# Side-chain changes in a minibinder for a SpoIIAA-like protein

The target is a SpoIIAA-like protein from Hymenobacter.

Target sequence: MSIPGSALADAPDPRRNLRLMDEEQPFFLHDEYGLPLLRYTYYPAEQLLHTQWYGNLTADSVIFGAQTTLVLAQQLGYAYLLNDTSQTTGDWSEAMAWLEYEWLPQAQEYGLRACAYVYTQNMDNQLMALDFLTHLEAYLPIKPFPDLEAARAWLLQQR

Starting binder: MTKEQKRIEMATLLSQIFMKFLKGKISFDELIKEVEEAMEKYKDALSEEEFEEFEEILEDLKETKGKPLKEVKKKAKEVFLDFLRILFS

Predicted structure:
Amino acid sequence: MSIPGSALADAPDPRRNLRLMDEEQPFFLHDEYGLPLLRYTYYPAEQLLHTQWYGNLTADSVIFGAQTTLVLAQQLGYAYLLNDTSQTTGDWSEAMAWLEYEWLPQAQEYGLRACAYVYTQNMDNQLMALDFLTHLEAYLPIKPFPDLEAARAWLLQQR
Amino acid sequence: MTKEQKRIEMATLLSQIFMKFLKGKISFDELIKEVEEAMEKYKDALSEEEFEEFEEILEDLKETKGKPLKEVKKKAKEVFLDFLRILFS
């Protein structure tokens, strides 16, 4: 009988042939018109979840998408969040308190170690979002990026 | 289509159904009907135990009928997230 502690000393072990939410079949949340709100793609070898947002974001839609990431944290065990808002508009500043005081402690409890945020050039609350990320840096490595490749590379360096 | 692919499809469909309800585009009775239809459509992607769990969770949602809308919407979100926990387990 294997020794549980020593056999499970690593971070959540990616399942060998896990094909859940891969690039060929991501998971989508939709808005009330049936258009994409959020696309989730999971990379088990890197323990990385890519969340790509779409459309005009509101505080309610951000909270709903973030609540879903907590379910995924429990089920997938991702440690690195690539939060991609590069294709969005809108103002979700009213969600920021909830993200800091409700979402983040739970995400960290489930194993979140670092987050990269890909920003858009024309988001209404972009300056507030960047300031918010600076505020969250006190809790974990979190960094904004203008492009996805740079964000992903930085996240992988946090391993 | 694999069982895992069907479960992702089901999760995506449920996302559309629940979002429509949360945003007031369908009624509570329409929500229940569409969820029951999704459960039947994807029954072969669920074990008998998982299907029974879906039925129990849906019954909890049905019991909110007639309560204040804020309370019903809160339960609906919880139910959707519980369905995801089953589908991605």
């Amino acid at each position: 009988m294997s020794i549980p502690g020593s056999a499970l000393a690593d971070a959540p072990d990616p399942r060998r042939n896990l094909r859940l939410m891969d690039e060929e079949q991501p998971f989508f949340l939709h808005d009330e018109y049936g258009l994409p709100l959020l696309r989730y793609t999971y990379y088990p070898a890197e323990q990385l979840l890519h969340t790509q947002w779409y459309g005009n974001l509101t505080a309610d839609s951000v909270i709903f998408g973030a609540q879903t990431t907590l379910v995924l944290a429990q089920q997938l065990g991702y440690a690195y969040l690539l939060n991609d808002t590069s294709q969005t508009t809108g103002d979700w500043s009213e969600a920021m308190a909830w993200l800091e005081y409700e979402w983040l402690p739970q995400a960290q409890e489930y194993g979140l170690r670092a987050c990269a945020y890909v920003y858009t050039q024309n988001m209404d609350n972009q300056l507030m979002a960047l300031d918010f990320l600076t505020h969250l840096e006190a809790y974990l490595p979190i960094k904004p990026f203008p492009d996805l490749e740079a964000a992903r590379a930085w996240l992988l360096q946090q391993r | 289509m694999t069982k895992e692919q069907k479960r992702i499809e089901m999760a995506t469909l449920l996302s559309q159904i629940f979002m429509k309800f949360l945003k007031g585009k369908i009624s509570f009775d329409e929500l229940i009907k569409e969820v029951e239809e999704a459960m039947e459509k994807y029954k072969d992607a669920l074990s008998e135990e998982e299907f029974e769990e879906f039925e129990e969770i849906l019954e909890d949602l049905k019991e909110t009928k007639g309560k204040p809308l804020k309370e019903v919407k809160k339960k609906a979100k919880e139910v959707f997230l519980d369905f995801l926990r089953i589908l991605f387990s």

All structures here, and all effects on binding, are computed predictions rather than measurements.

## Contacts around target residues 20–32

The starting binder is the first template, and the first candidate adds E9N, M19E and F80V. Its Glu9 grazes target Gln25, Met19 lies against target His30, Asp31, Glu32 and Phe64, and Phe80 meets target Leu29 and Phe64. The set is predicted to diminish binding sharply and yields no reliable complex. A new carboxylate beside acidic residues and a smaller side chain at 80 are both plausible causes.

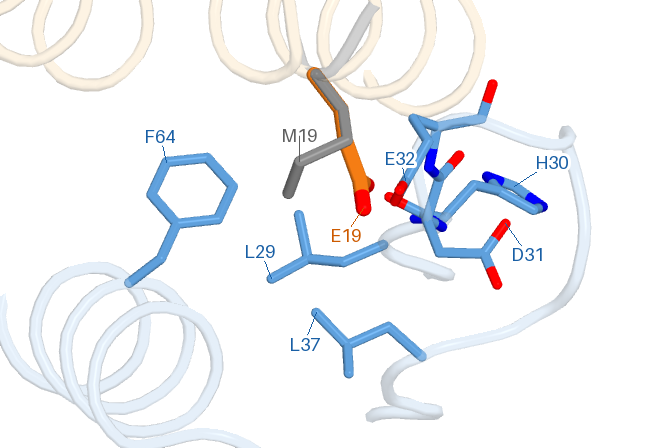
M19E, overlaid on the template's pose near target Asp31, Glu32 and Phe64, with the old side chain gray, the new one orange and target residues blue. The close-ups each come from a single predicted structure, whose polar contacts are dashed; some don't hold up in repeat predictions, and the text doesn't count them.

F88K replaces a binder ring nestled among target Leu20, Met21, Phe27, Leu72 and Gln75. Predicted binding falls steeply, and the binder cannot be placed with confidence. This largely nonpolar pocket probably disfavors a charge.

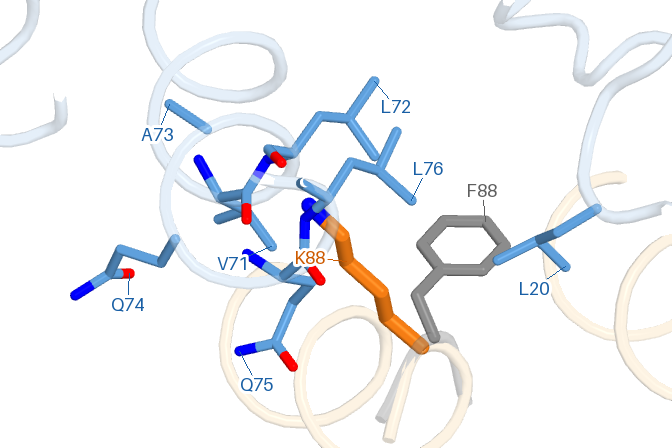
F88K, overlaid on the template's pose near target Leu20, Leu72 and Gln75.

F88Y adds only a hydroxyl to the same ring. This too is predicted to diminish binding greatly, leaving the pose uncertain. The pocket may lack room or a hydrogen-bond partner for the hydroxyl.

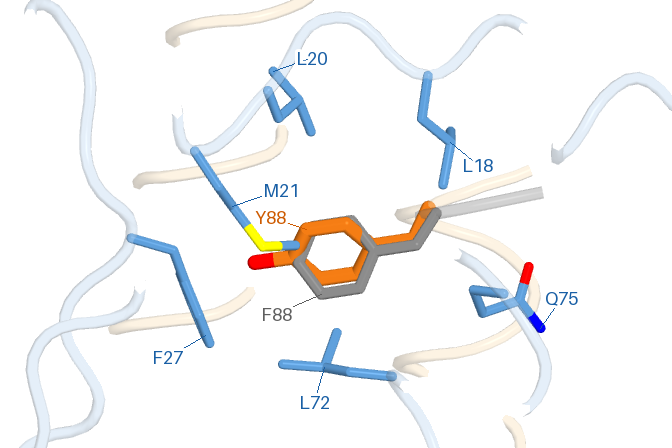
F88Y beside target Leu20, Met21, Phe27 and Leu72.

S15F changes a binder serine that touches target Leu29 and hydrogen-bonds to the backbone of His30. A large predicted loss follows, with no dependable pose. Phenylalanine cannot make that side-chain bond and is probably too bulky so near the target strand.

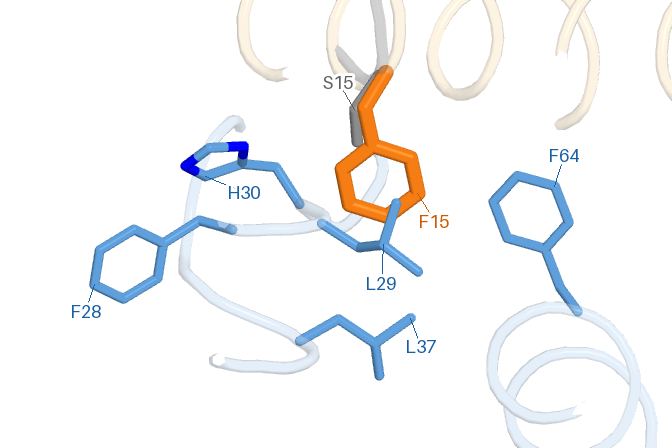
S15F, overlaid on the template's pose near target Phe28, Leu29 and His30.

## Helix 4 and its neighbors

The next candidate combines I8V, F80E and L81A. Binder Ile8 contacts target Leu20, Met21, Gln25 and Phe27, Phe80 covers target Leu29 and Phe64, and Leu81 rests on target Gln67, Thr68 and Val71. Together they are predicted to diminish binding severely, and no credible complex emerges. Each removes nonpolar surface, and Glu80 adds a charge at a hydrophobic patch, but their shares cannot be separated.

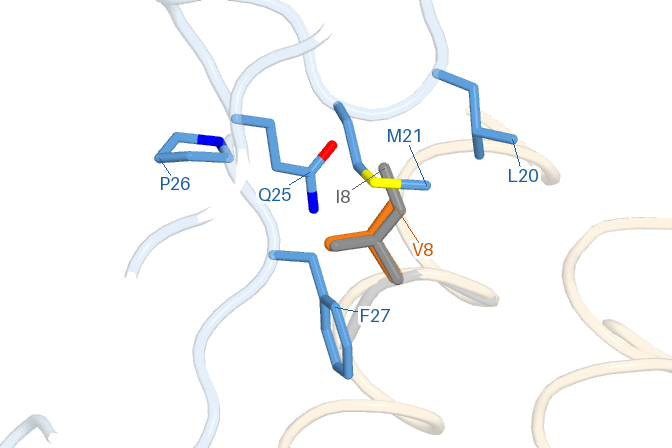
I8V, overlaid on the template's pose near target Leu20, Met21 and Phe27.

K25L, L81I and L84I alter binder Lys25, beside target Glu32 and Tyr33, Leu81, on the target helix, and Leu84, against target Phe27. Predicted binding is much weaker and the pose unresolved. Lost charge attraction could contribute, as could the β-branched isoleucines, which fit a helix differently from leucine.

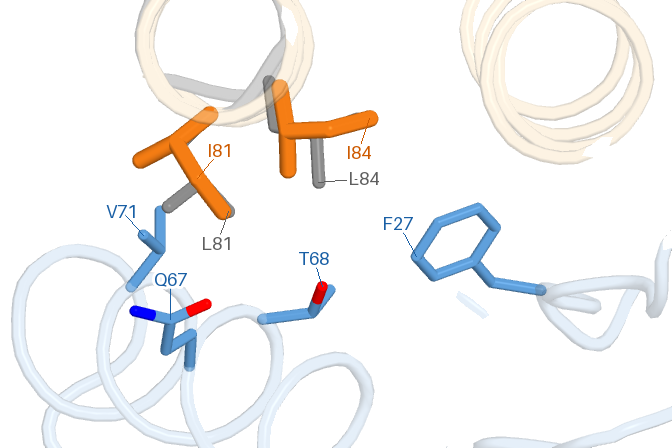
L81I and L84I beside target Phe27, Gln67, Thr68 and Val71.

Q16H, R85A and F88M come next. Binder Gln16 touches target His30, Arg85 contacts target Val71 and hydrogen-bonds to Gln74, and Phe88 occupies the nonpolar pocket. This candidate is predicted to boost binding greatly and becomes the template.

His16 keeps the His30 contact and reaches the target's Glu32–Tyr33–Gly34 loop, hydrogen-bonding to the backbone of Glu32 and Gly34. Met88 retains the pocket contacts, while Ala85 only brushes target Val71 and Gln75. Binder Thr12 gains contact and a hydrogen bond with target Phe28, and binder Lys20 meets Glu32. The added backbone bonds and a flexible pocket residue may both help, though no change is tested alone.

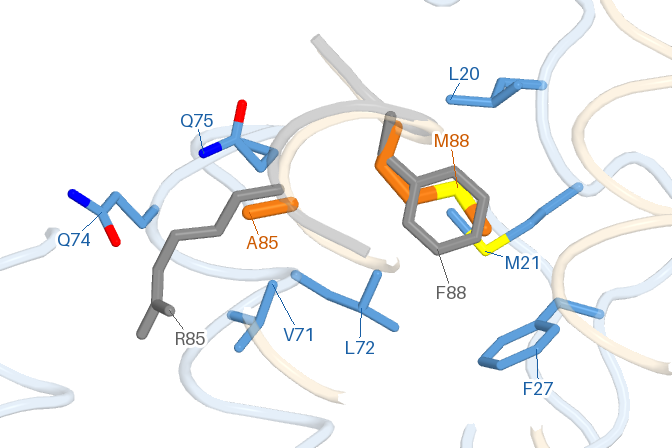
F88M and R85A among target Phe27, Val71, Leu72, Gln74 and Gln75.

I8W, K77D and A85S change binder Ile8 near target Phe27, Lys77, which contacts target Phe64 in the starting design, and the lightly engaged Ala85. The prediction is a steep drop in binding. The binder shifts, Trp8 loses target Gln25, and Asp77 and Ser85 make only glancing contact. Binder Thr12 loses its packing against Phe28, and His16 its bond to Glu32. The bulky indole may displace helix 1, although the other changes could contribute.

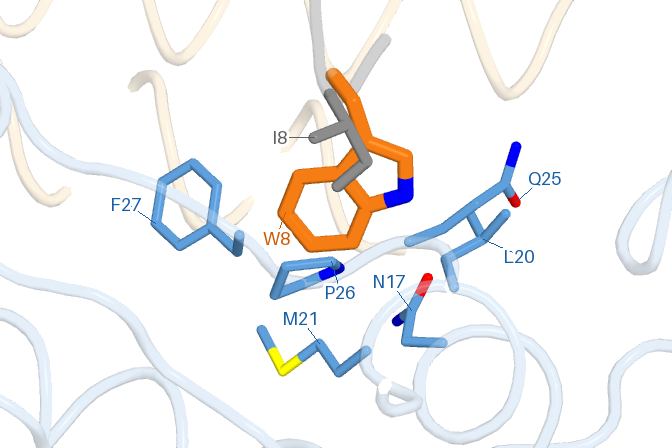
I8W beside target Leu20, Met21, Gln25 and Phe27.

In the following candidate, A11V, L84S and M88A alter binder Ala11 over target Phe27, Leu84 against target Phe27, Thr68 and Val71, and Met88 in the pocket. They are predicted to diminish binding heavily. The binder adopts another pose, with Val11 near target Leu130, Ser84 hydrogen-bonded to target Gln126 and Ala88 against target Pro146. Stripping nonpolar bulk from helix 4 plausibly removes its hold on the original site.

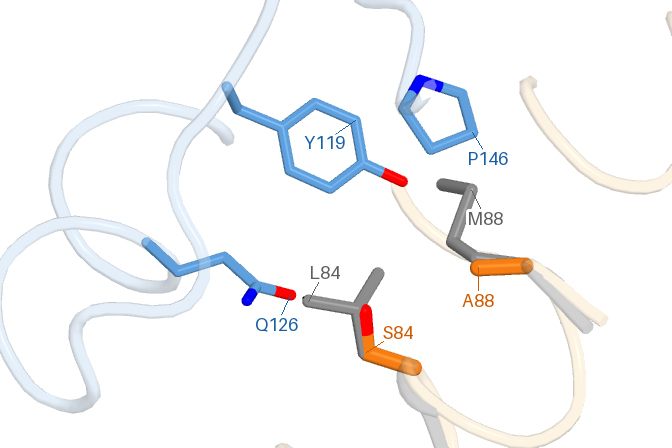
M88A and L84S, with the old binder overlaid on the new pose near target Tyr119, Gln126 and Pro146.

## Along helix 1

I8L swaps the binder isoleucine contacting target Leu20, Met21, Gln25 and Phe27 for its isomer. Predicted binding is essentially unchanged, and the template keeps Ile8. Leucine reaches only Leu20 and Phe27, suggesting that a similar nonpolar volume suffices.

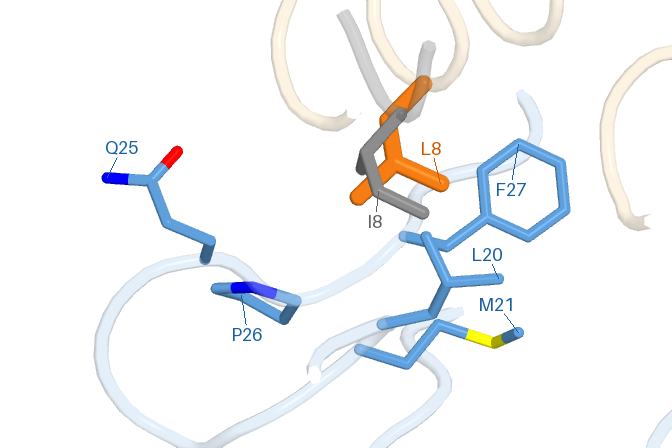
I8L beside target Leu20, Met21, Gln25 and Phe27.

S15A removes the hydroxyl from the binder serine bonded to target His30. It is predicted to diminish binding drastically, with no trustworthy pose. Because small alanine fares poorly as well as large phenylalanine, the hydrogen bond itself probably matters.

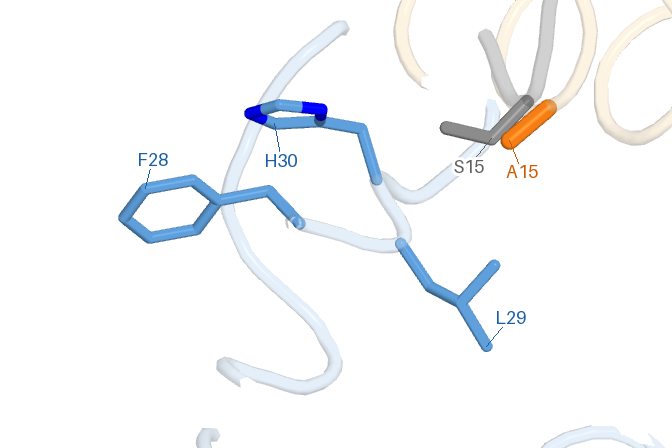
S15A beside target Phe28, Leu29 and His30.

T12L replaces the binder threonine that hydrogen-bonds to the target Phe28 backbone and contacts Phe28 and His30. Here the predicted loss is large and the binder's placement uncertain. Leucine is bigger and lacks a hydroxyl, so it likely leaves the strand's backbone without a partner.

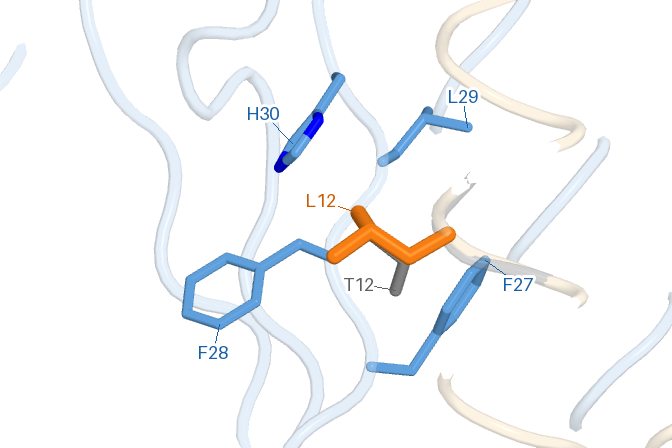
T12L, overlaid on the template's pose near target Phe28 and His30.

K23R keeps a positive charge where binder Lys23 touches target Glu32. It is predicted to leave binding about the same and is not adopted. Arginine forms a salt bridge with Glu32, while binder Met88 loses target Leu72. A charge pair at the rim may add little, since water competes for both partners.

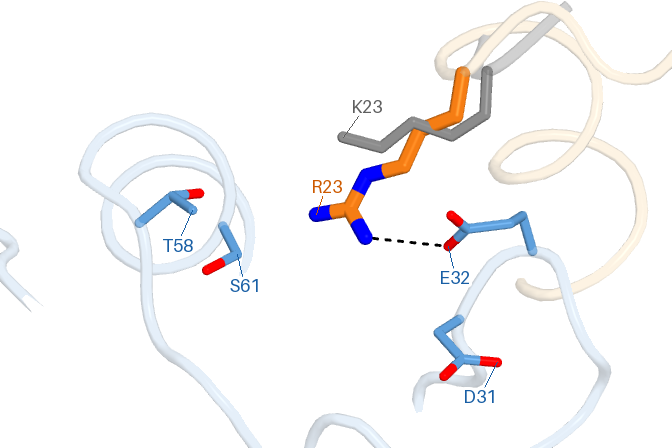
K23R beside target Asp31 and Glu32.

## The hydrophobic face and the acidic loop

F80L shrinks the binder ring covering target Leu29 and Phe64. This one change is predicted to diminish binding substantially. Leu80 keeps only Phe64, which binder Leu81 now also touches. Binder Thr12 loses target Phe28, and His16 loses Tyr33. The ring apparently helps seat both helices, consistent with the losses in candidates carrying valine or glutamate here.

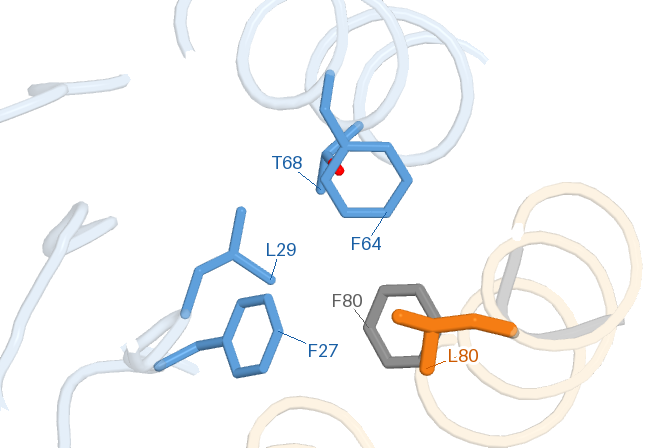
F80L beside target Phe27, Leu29, Phe64 and Thr68.

H16D, L84M and A85N change binder His16 at the target loop, Leu84 against target Phe27, Thr68 and Val71, and Ala85 near target Gln75. Predicted binding drops sharply, and no reliable complex forms. Aspartate may be repelled by target Asp31 and Glu32 and cannot donate hydrogen bonds as histidine does, but the helix 4 changes may share responsibility.

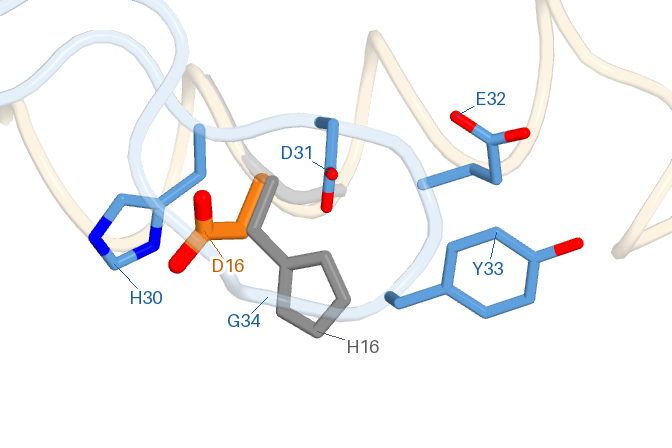
H16D, overlaid on the template's pose near target His30, Glu32 and Gly34.

A11V, now on its own, enlarges the binder alanine facing target Phe27. It is predicted to boost binding, and the candidate becomes the template. Val11 still contacts Phe27, while the binder-to-target contacts Gln5–Gln25, Ile8–Leu20 and Leu84–Phe27 disappear. Valine may cover the ring better, though the contacts alone do not explain the gain. The earlier loss with A11V thus probably stems from L84S, M88A or both.

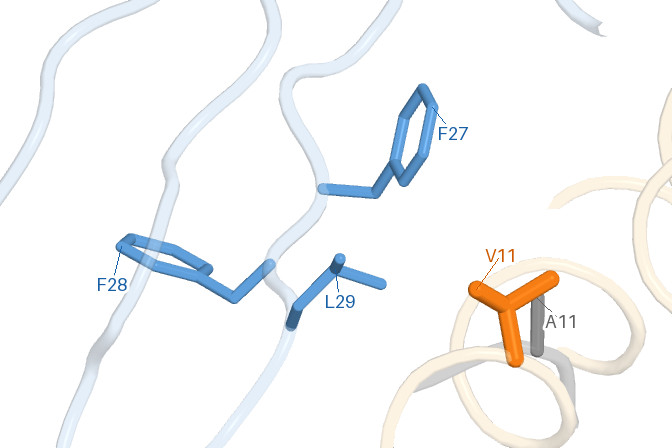
A11V beside target Phe27, Phe28 and Leu29.

V11L, L81R and M88A alter binder Val11 over target Phe27, Leu81 on target Gln67, Thr68 and Val71, and Met88 against target Phe27, Leu72 and Gln75. A large decline in binding is predicted. Leu11 keeps Phe27, but the pose shifts, bringing Arg81 to target Leu70 and Ala88 to target Leu20. Binder Ile8 and Thr12 lose packing contacts. An underfilled pocket and a charge at 81 are likely contributors.

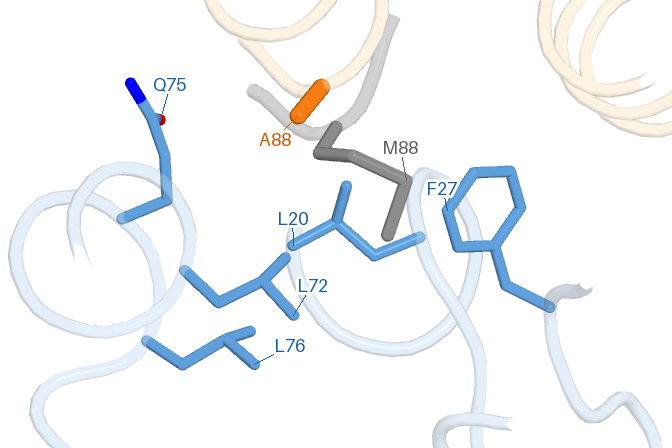
M88A among target Leu20, Phe27, Leu72 and Gln75.

K23D reverses the binder's charge next to target Glu32. Predicted binding holds about level, and Lys23 is retained. Asp23 still touches Glu32 despite their like charges. With the arginine result, this suggests that charge matters little at this position.

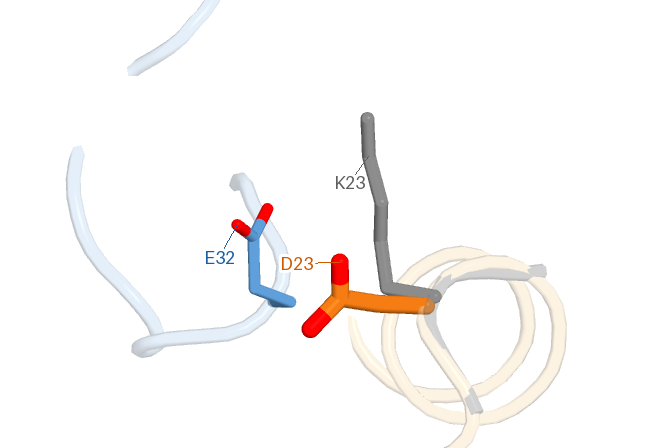
K23D beside target Glu32.

## The interface as a whole

The best design carries A11V, Q16H, R85A and F88M. It has a confidently modelled interface and is predicted to bind far better than the starting binder.

Final binder: MTKEQKRIEMVTLLSHIFMKFLKGKISFDELIKEVEEAMEKYKDALSEEEFEEFEEILEDLKETKGKPLKEVKKKAKEVFLDFLAILMS

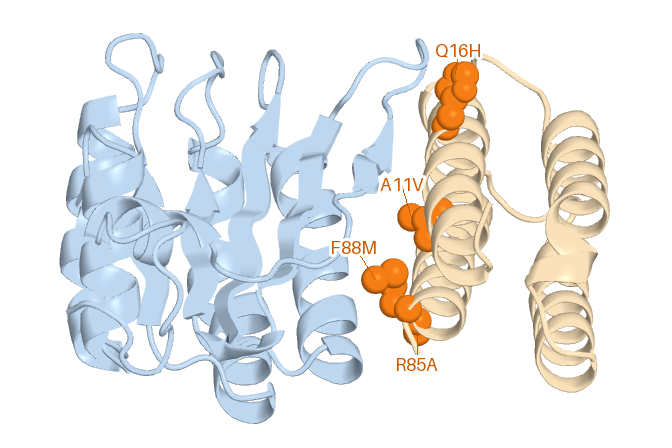
The final complex, with the target pale blue, the binder pale orange and side chains that differ from the start as orange spheres.

The predictions favor a binder that pairs hydrogen bonds to the target backbone with well-fitted hydrophobic contacts. On helix 1, the small hydroxyl residues Thr12 and Ser15 serve target Phe28 and His30, and His16 suits the Glu32–Gly34 loop. Valine at 11 and isoleucine or leucine at 8 cover target Phe27.

On helix 4, they favor aromatic Phe80 over target Leu29 and Phe64, and a sizable nonpolar residue, methionine in the best design, at 88. Leucines at 81 and 84 and methionine at 19 appear worth keeping, although they are changed only in combinations. Position 85 accommodates alanine, and 23 tolerates either charge.

The clearest changes to avoid are losing the hydroxyl at 12 or 15, shrinking Phe80, and putting a charge or hydroxyl into the pocket at 88. Combined changes also caution against alanine at 88, tryptophan at 8 and acidic residues at 16 or 19.